The target is a DinB-like domain-containing protein from Acidobacteriota: MSEIEFVVDQLKCAFDGGAWHGPALMEILDGVDAKTAAARPISGAHSIWELVLHVTAWEQAIRTRTVERRALQLSDEQNFPRATDVSEGAWRQALETLRQGHEKLIATVSGLIESQLGEQVPGKPYDIRFMLMGAAQHAAYHGGQIALLKKKSNESPGKTHRLSADCLLLRYS

The starting binder is a nanobody, numbered sequentially along its chain: EVQLVESGGGVVQPGGSLRLSCVASRIIVSKTIMAWYRQTPGNQRDWLATILDSGFTDYADSVKGRFTVSRDNAKNTVYLQMNSLRPEDTALYYCRDSLKDYWGQGTLVTVSS

The two are predicted to dock like this:
């Protein structure tokens, strides 16, 4: 397995399924409707919808950093976009945008040559490899937050994740 | 054989406007990441603006609010609208397909008082 194939596999596992730690991001989002996504069941925390837009924004930013190799910083508004239309149609579009953005990130990473993984991300103390692995960790990190928000909103304490003894945590985003 | 052809450069007074065009062949501009760069003699190419396949746009701080990137998918063309031009905007302007790392030959913009 090449290093590119390994990174692609980790991104897919965190997003679509087969993650060692438990449910992937899209598995956690299954069955979430617009009302649940927009709700703020935990005081001071982001909604599920805001976290979906946040992951979408960062996968897009990471893709852009990878191919343009330039400094890219998200503004506060870009980092956590607000949902102004909270209809079911808007929610389904947000989920589709997330999925399409992830597919584009996967396609972009799959087209890299291995020497590119060692290139520094401009303005950051890390290389492309570290950032791309961080994207997988970021999806898992916010997946955990979404799972808790989903449980609180449903008031259904009995659902059990297939969790391992170990849980991967992101130290940055 | 991706071909990117920039046009619309020229001489303009400070405060003026220009619209650059990048006509693409053998790629579809809505299916890739298109960007504008500029270069002055003896310097590296500076990134200015990007339009993603999703339609999302991003700008360098130096041109934010003055420059706008857009595209016309029917004409397979990317545009850079440049307003409030300054002498320091004088450069050779390139469009790029960032995914395939292909560059046009550039179009010259001169802003002189």
């Amino acid at each position: 397995m090449s290093e590119i194939e390994f990174v692609v596999d980790q991104l897919k596992c965190a997003f679509d399924g087969g993650a060692w730690h438990g449910p992937a991001l899209m598995e956690i989002l299954d069955g979430v409707d617009a009302k649940t996504a927009a709700a703020r069941p935990i005081s001071g925390a982001h909604s599920i919808w805001e976290l979906v837009l946040h992951v979408t924004a960062w996968e897009q930013a990471i893709r852009t950093r990878t191919v343009e190799r330039r400094a890219l910083q998200l503004s506060d508004e870009q980092n956590f976009p607000r949902a102004t239309d909270v209809s079911e149609g808007a929610w389904r579009q947000a989920l589709e945008t997330l999925r399409q953005g992830h597919e584009k990130l996967i396609a972009t990473v799959s087209g890299l040559i291995e020497s590119q993984l060692g290139e520094q991300v401009p303005g950051k103390p890390y290389d492309i490899r570290f950032m791309l692995m961080g994207a997988a960790q970021h999806a898992a990190y916010h997946g955990g937050q979404i799972a808790l928000l989903k449980k609180k909103s449903n008031e259904s304490p009995g659902k059990t994740h297939r969790l391992s003894a170990d849980c991967l945590l992101l130290r940055y985003s | 054989e991706v071909q990117l052809v920039e046009s619309g450069g020229g001489v303009v007074q400070p405060g003026g406007s220009l619209r650059l065009s990048c006509v693409a062949s053998r790629i579809i501009v809505s299916k890739t990441i298109m960007a504008w760069y500029r270069q002055t003699p003896g310097n590296q190419r500076d990134w200015l603006a990007t339009i993603l396949d999703s339609g999302f746009t991003d700008y360098a701080d130096s041109v934010k609010g003055r420059f706008t990137v857009s595209r016309d998918n029917a004409k397979n063309t990317v545009y850079l609208q440049m307003n409030s031009l300054r002498p320091e905007d004088t450069a050779l302007y390139y469009c790029r397909d960032s995914l395939k790392d292909y560059w046009g030959q550039g179009t010259l913009v001169t802003v002189s008082s």

The site centres on a helical stretch of the target, from Thr56 to Glu68, with helical Lys104 and Thr108 nearby and a loop carrying Arg70 at its edge. The nanobody meets it with all three CDRs and a little framework. Every structure here is computed, and every change in binding is a prediction rather than a measurement.

## Leu99→Asn

Leu99, in the binder's CDR3, rests against the target's Val67 and Thr108. What happens with a polar amide in its place?

The substitution is predicted to weaken binding, and the starting design stays. The mutant cannot be placed reliably on the target, so its contacts are unknown. Asparagine may give up leucine's nonpolar contact without offering the reach or charge to replace it.

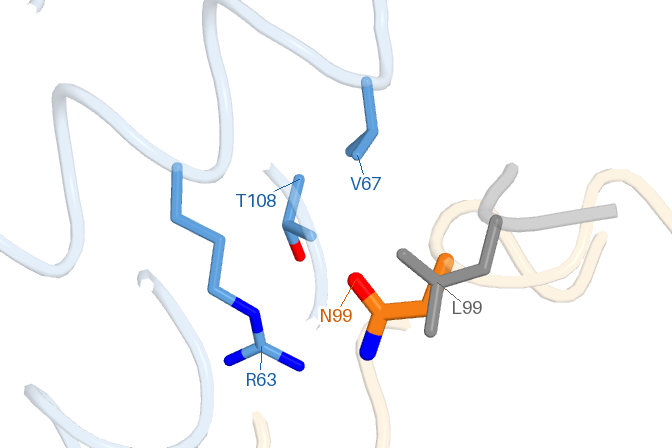
Leu99→Asn near Arg63, Val67 and Thr108, with the old side chain gray, the new one orange and target residues blue. Only one of the repeated predictions is pictured each time, with dashes for its possible hydrogen bonds; the discussion ignores those that don't recur across predictions.

## Ser98→Arg

Next door, Ser98 sits against the target's Glu68 and hydrogen-bonds to it. How does arginine fare beside that acid?

This mutant is a poorer predicted binder, with no dependable model of the complex. The charges are complementary, but arginine is probably too long for a spot where serine already reaches its partner.

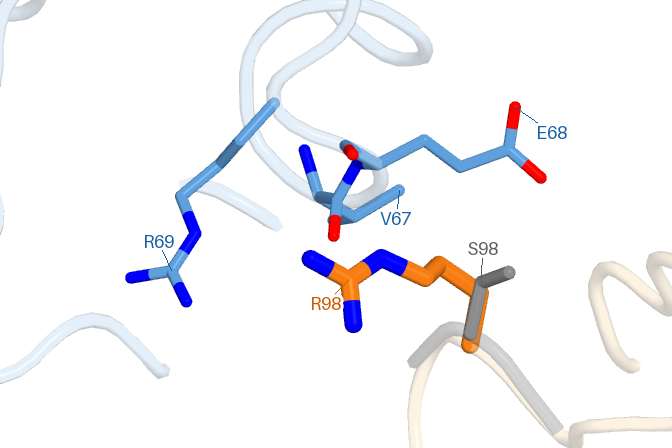
Ser98→Arg laid onto the earlier design's pose, with target Val67, Glu68 and Arg69.

## Ala35→Tyr

Ala35, in CDR1, only grazes the target's Glu68. What does a large ring with a hydroxyl do here?

It is expected to reduce affinity, and the binding arrangement becomes uncertain. A light contact need not mean spare room, and tyrosine may crowd the binder's own residues around the target's Glu68.

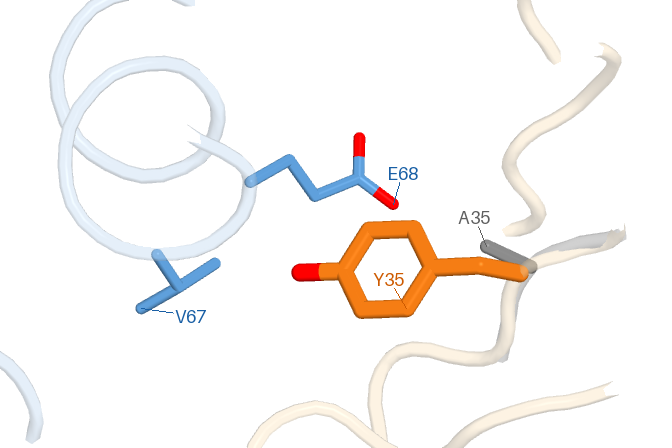
Ala35→Tyr laid onto the earlier design's pose, with target Val67 and Glu68.

## Leu52→Phe

In CDR2, Leu52 leans on the target's Gln60. Phenylalanine is also hydrophobic, but larger and flat. Does the difference matter?

The modelled interaction gets weaker. No trustworthy pose emerges, so we can only suspect that a rigid ring fits against the helix less easily than leucine.

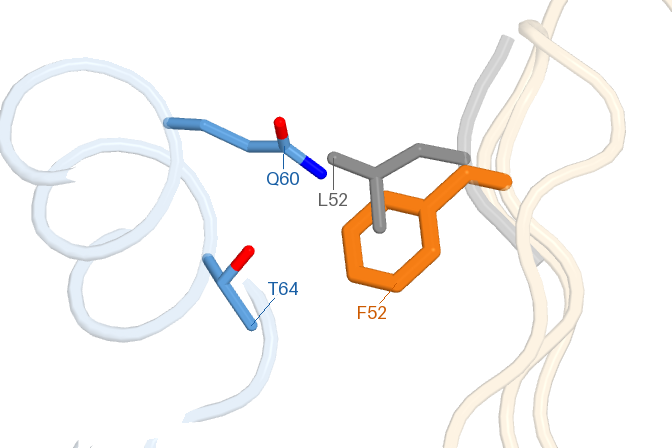
Leu52→Phe beside target Gln60 and Thr64.

## Asp53→Ala

Asp53, in CDR2, forms salt bridges with the target's Arg63 and Lys104, and also lies against that lysine. What follows from trimming it to a methyl group?

Predicted binding weakens, and the mutant's position on the target is unresolved. Alanine cannot form salt bridges, so the likely cause is the loss of an acid between positive side chains.

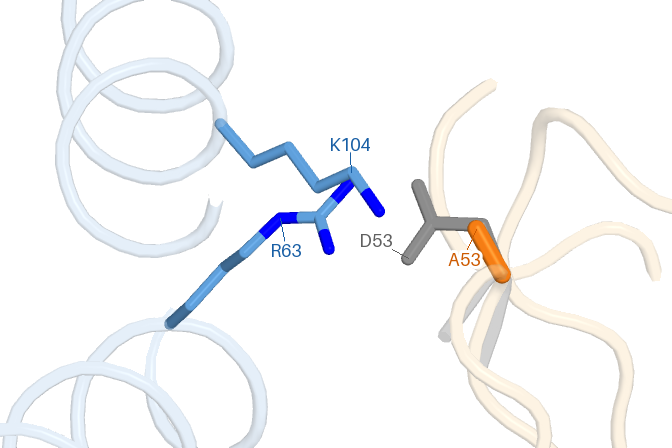
Asp53→Ala laid onto the earlier design's pose, with target Arg63 and Lys104.

## Phe56→Ile

Phe56, also in CDR2, lies against the target's Gln60. What if the ring becomes a branched aliphatic chain?

Predicted affinity is about the same, so we keep the starting design. Ile56 only brushes the target's Gln60, which suggests that close contact from this position contributes little in the present setting.

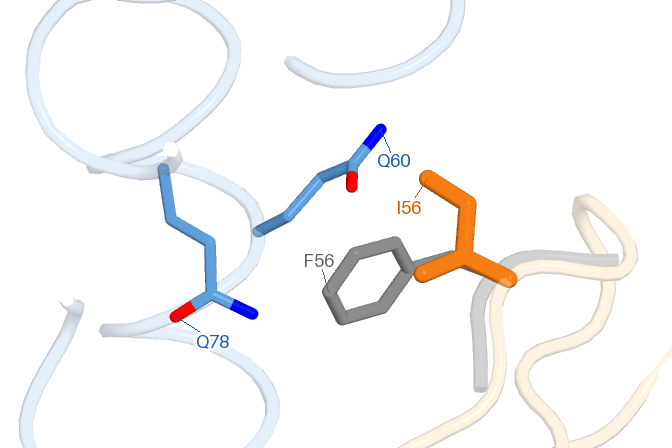
Phe56→Ile with target Gln60 and Gln78.

## Ser54→Ile

Ser54, in CDR2, hydrogen-bonds to the target's Gln60. What comes of trading its hydroxyl for a larger hydrocarbon group?

The substitution is expected to enhance affinity, making this the best design so far. Ile54 nestles against the target's Ala57 and Gln60, and hydrogen-bonds to Gln60 through its backbone. The binder's Ile33 now meets target Thr64, and its Phe56 meets target Ala57, although its Asp53 lies less closely against target Lys104. Isoleucine seems to add nonpolar contact while the main chain satisfies the glutamine.

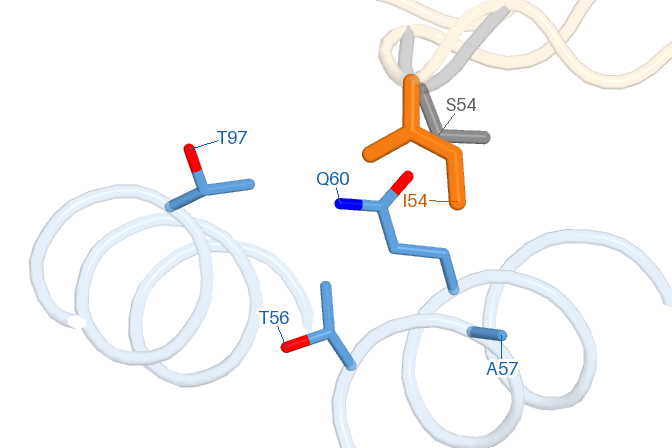
Ser54→Ile, the old binder laid onto the new pose, with target Thr56, Ala57, Gln60 and Thr97.

## Lys31→Thr

Lys31, in CDR1, makes glancing contact with the target's Lys104. Does a short, neutral residue change anything at so light a contact?

The modelled interaction gets stronger, and Thr31 is carried forward with Ile54. It only skims the target's Arg63 and Lys104, so direct contacts explain little. Removing a positive charge near those basic residues plausibly relieves repulsion.

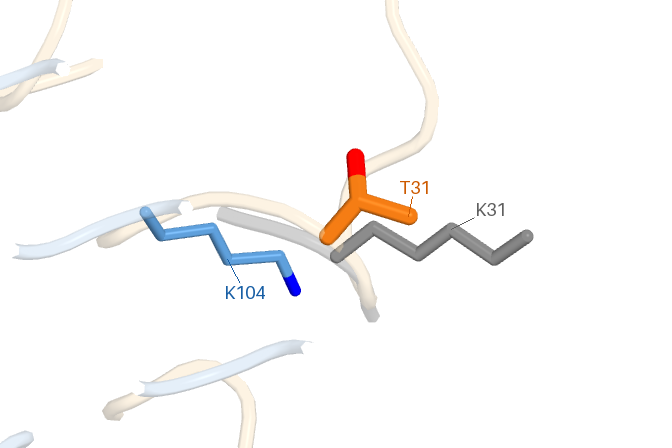
Lys31→Thr beside target Lys104.

## Ile54→Ser

With Thr31 in place, the binder's Ile54 rests on the target's Gln60. How does serine compare in this setting?

The reversion is predicted to weaken binding, so Ile54 stays. Ser54 hydrogen-bonds to the target's Gln60, and the binder's Asp53 settles against target Lys104 again. However, binder Ile33 and Phe56 lose touch with target Thr64 and Ala57 respectively, and binder Thr50 loses a hydrogen bond to target Arg70. Isoleucine appears to help seat its neighbours too.

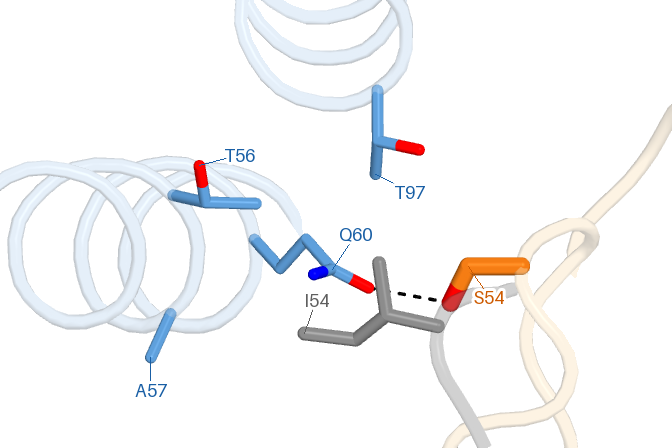
Ile54→Ser with target Thr56, Ala57, Gln60 and Thr97.

## Phe56→Leu

In the best design so far, Phe56 lies against the target's Ala57 and Gln78. What does leucine do in that space?

The mutant is a far poorer predicted binder, and no reliable pose is found. Isoleucine was tolerated here, but before the ring had these partners. The ring may matter more now, or leucine's shape may be the problem; these mutants cannot separate the two explanations.

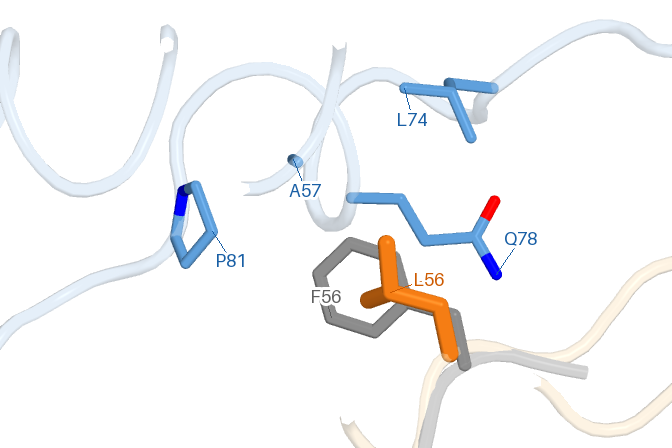
Phe56→Leu with target Ala57, Leu74, Gln78 and Pro81.

## Leu99→Glu

The binder's Leu99 now contacts the target's Arg63 and Val67. What happens when it becomes an acid?

This is predicted to strengthen binding, and Glu99 joins the best design so far. It keeps both contacts, adds a salt bridge to the target's Arg63 and hydrogen-bonds to its Thr108. Glutamate's methylene groups can apparently stand in for leucine while the carboxylate reaches polar partners. The shorter, neutral asparagine could not offer that combination.

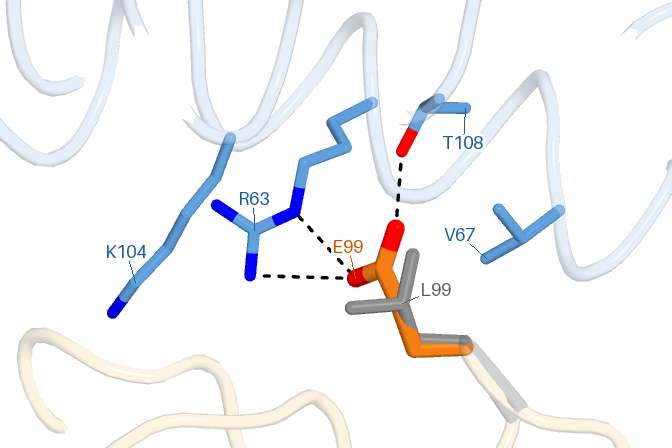
Leu99→Glu with target Arg63, Val67, Lys104 and Thr108.

## Thr31→Ser

At this stage, the backbone of the binder's Thr31 hydrogen-bonds to the target's Lys104. Does threonine's methyl group play a part?

The modelled interaction is essentially unchanged, and Thr31 is retained. Ser31 makes the same backbone bond. Both residues are small and uncharged, which fits the idea that removing lysine was what counted.

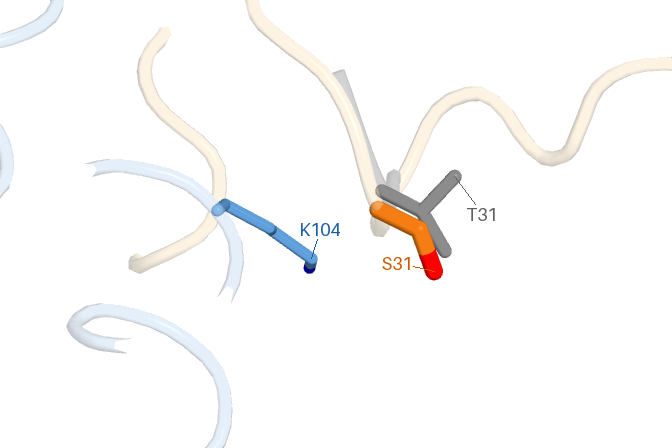
Thr31→Ser beside target Lys104.

## Ile54→Val

The binder's Ile54 touches the target's Gln60 and bonds to it through the backbone. What difference does one carbon fewer make?

Valine is expected to reduce affinity. It still touches the target's Gln60, but the backbone hydrogen bond goes, and binder Glu99 no longer lies snugly along target Arg63. Together with the serine result, this suggests that isoleucine's full size helps position the loop.

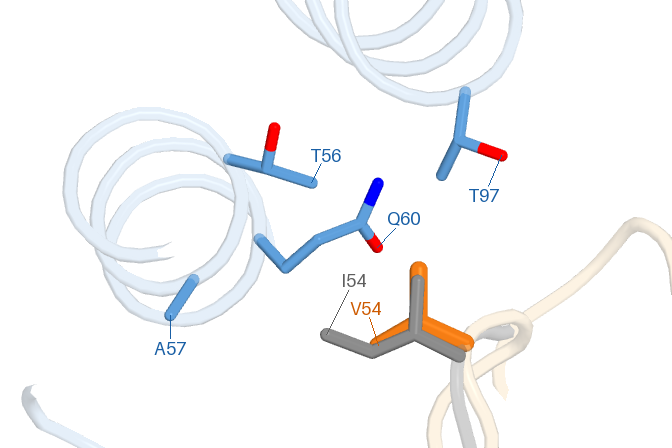
Ile54→Val with target Thr56, Ala57, Gln60 and Thr97.

## Thr57→Leu

Thr57, in the binder's CDR2, hydrogen-bonds through its backbone to the target's Gln78. How does a larger, nonpolar side chain affect things?

Predicted binding holds about level, and the substitution is not kept. Leu57 preserves the backbone bond, while binder Asp53 gains a hydrogen bond to target Gln60 with no evident benefit. The side chain at 57 probably has little to do with the target.

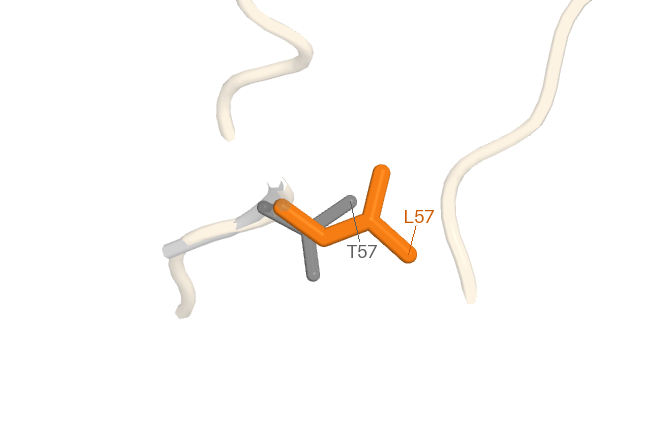
Thr57→Leu, with no target residue close enough to be drawn.

## Leu52→Tyr

The binder's Leu52 still leans on the target's Gln60. What about a ring that can also hydrogen-bond?

The modelled interaction gets weaker. Tyr52 touches the target's Gln60 and Thr64, and hydrogen bonds appear from binder Asp53 to target Gln60 and from binder Arg96 to the backbone of target Val67. But binder Ile54 loses its backbone bond to target Gln60, and binder Glu99 its close fit along target Arg63. As with phenylalanine, the ring may be too bulky, here gaining contacts at its neighbours' expense.

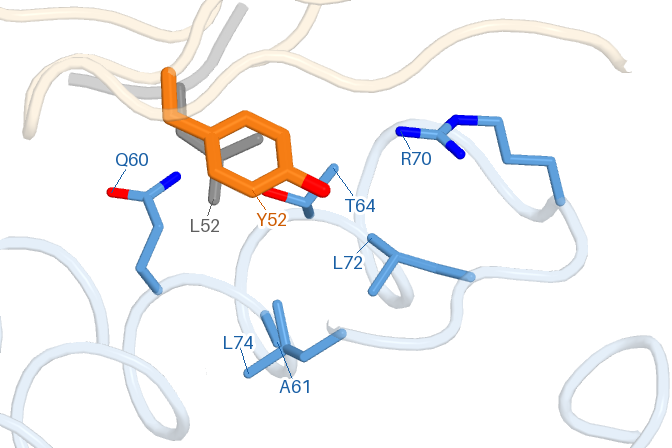
Leu52→Tyr with target Gln60, Ala61, Thr64, Arg70, Leu72 and Leu74.

## Thr57→Ser

The binder's Thr57 reaches the target's Gln78 by a backbone hydrogen bond. What if its side chain shrinks?

Expected affinity hardly moves, and threonine stays. Ser57 keeps the same bond, as leucine did, so this position seems to work through its main chain.

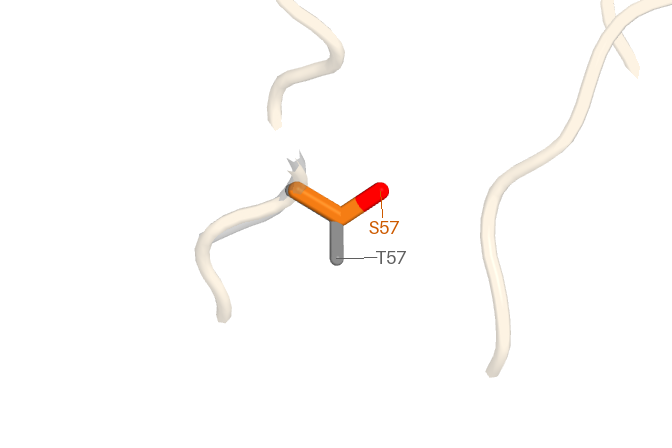
Thr57→Ser, with no target residue near enough to be shown.

## Ser98→Val

The binder's Ser98 remains tucked against the target's Glu68 and hydrogen-bonded to it. How does a compact hydrophobic residue compare?

The substitution is predicted to weaken binding greatly. Val98 touches the target's Val67 and Glu68 but has no hydroxyl to offer the acid. Framework Trp47 picks up a hydrogen bond to target Glu68, while binder Glu99 loses its snug contact with target Arg63. Covering a carboxylate with hydrocarbon is probably costly. Given the arginine result, the position seems to need a donor that is also small.

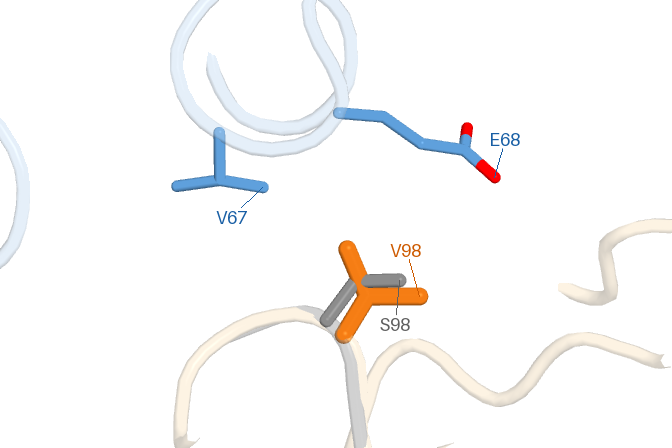
Ser98→Val beside target Val67 and Glu68.

## Asp53→Asn

The binder's Asp53 touches the target's Gln60 and forms salt bridges with its Arg63 and Lys104. What happens if the shape stays and the charge goes?

The mutant is a poorer predicted binder, so Asp53 stays. Asn53 still touches the target's Gln60, bonds to it through the backbone and hydrogen-bonds to target Arg63, but the salt bridges are gone. Taken with alanine, this points to the negative charge itself.

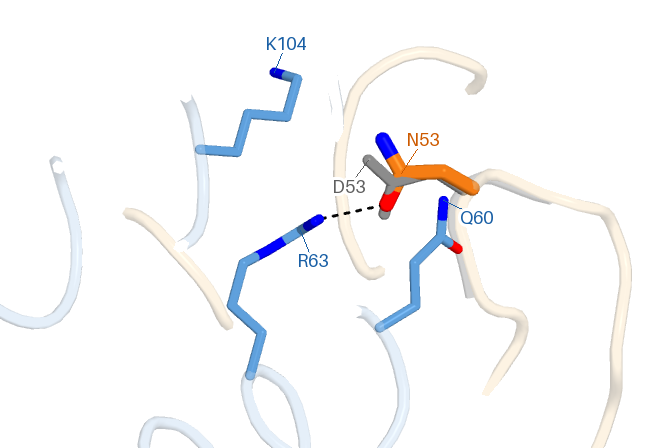
Asp53→Asn with target Gln60, Arg63 and Lys104.

## The resulting design

The best design overall carries Lys31→Thr, Ser54→Ile and Leu99→Glu. It is a far better predicted binder than the start, and its interface is modelled with confidence.

Its sequence is: EVQLVESGGGVVQPGGSLRLSCVASRIIVSTTIMAWYRQTPGNQRDWLATILDIGFTDYADSVKGRFTVSRDNAKNTVYLQMNSLRPEDTALYYCRDSEKDYWGQGTLVTVSS

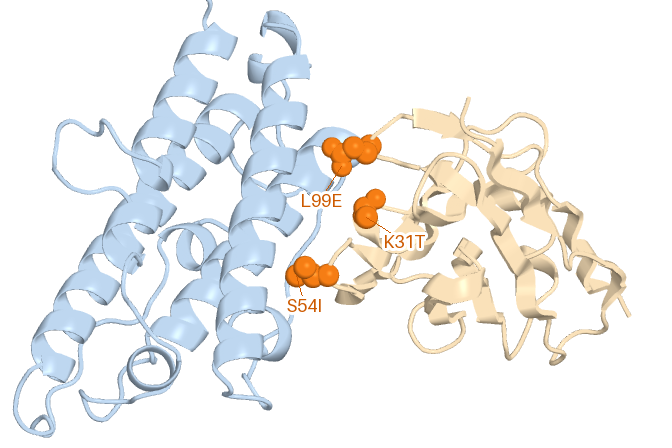
The final complex, target pale blue and binder pale orange, with the side chains that differ from the start as orange spheres.

What does this target want from a binder? Around its basic Arg63 and Lys104, the predictions favor acids at binder positions 53 and 99, with glutamate at 99 also reaching target Val67 and Thr108. Close by, binder position 31 does better with a small, neutral residue than with lysine. The target's Glu68 is best met by a small hydroxyl at binder position 98.

Along the helix near the target's Ala57 and Gln60, the predictions favor closely fitted hydrophobic residues in the binder: leucine at 52, isoleucine at 54 and phenylalanine at 56. Binder position 57 bonds through its backbone and tolerates both smaller and larger side chains. The binder's Ile33, Trp47, Thr50 and Asp58 complete the modelled interface against target Arg63, Thr64, Glu68 and Arg70, though none was varied.

The binder changes to avoid, on these predictions, are rings at 35 or 52, a neutral residue at 53, a smaller one at 54, leucine at 56, a long or hydrophobic side chain at 98, and asparagine at 99.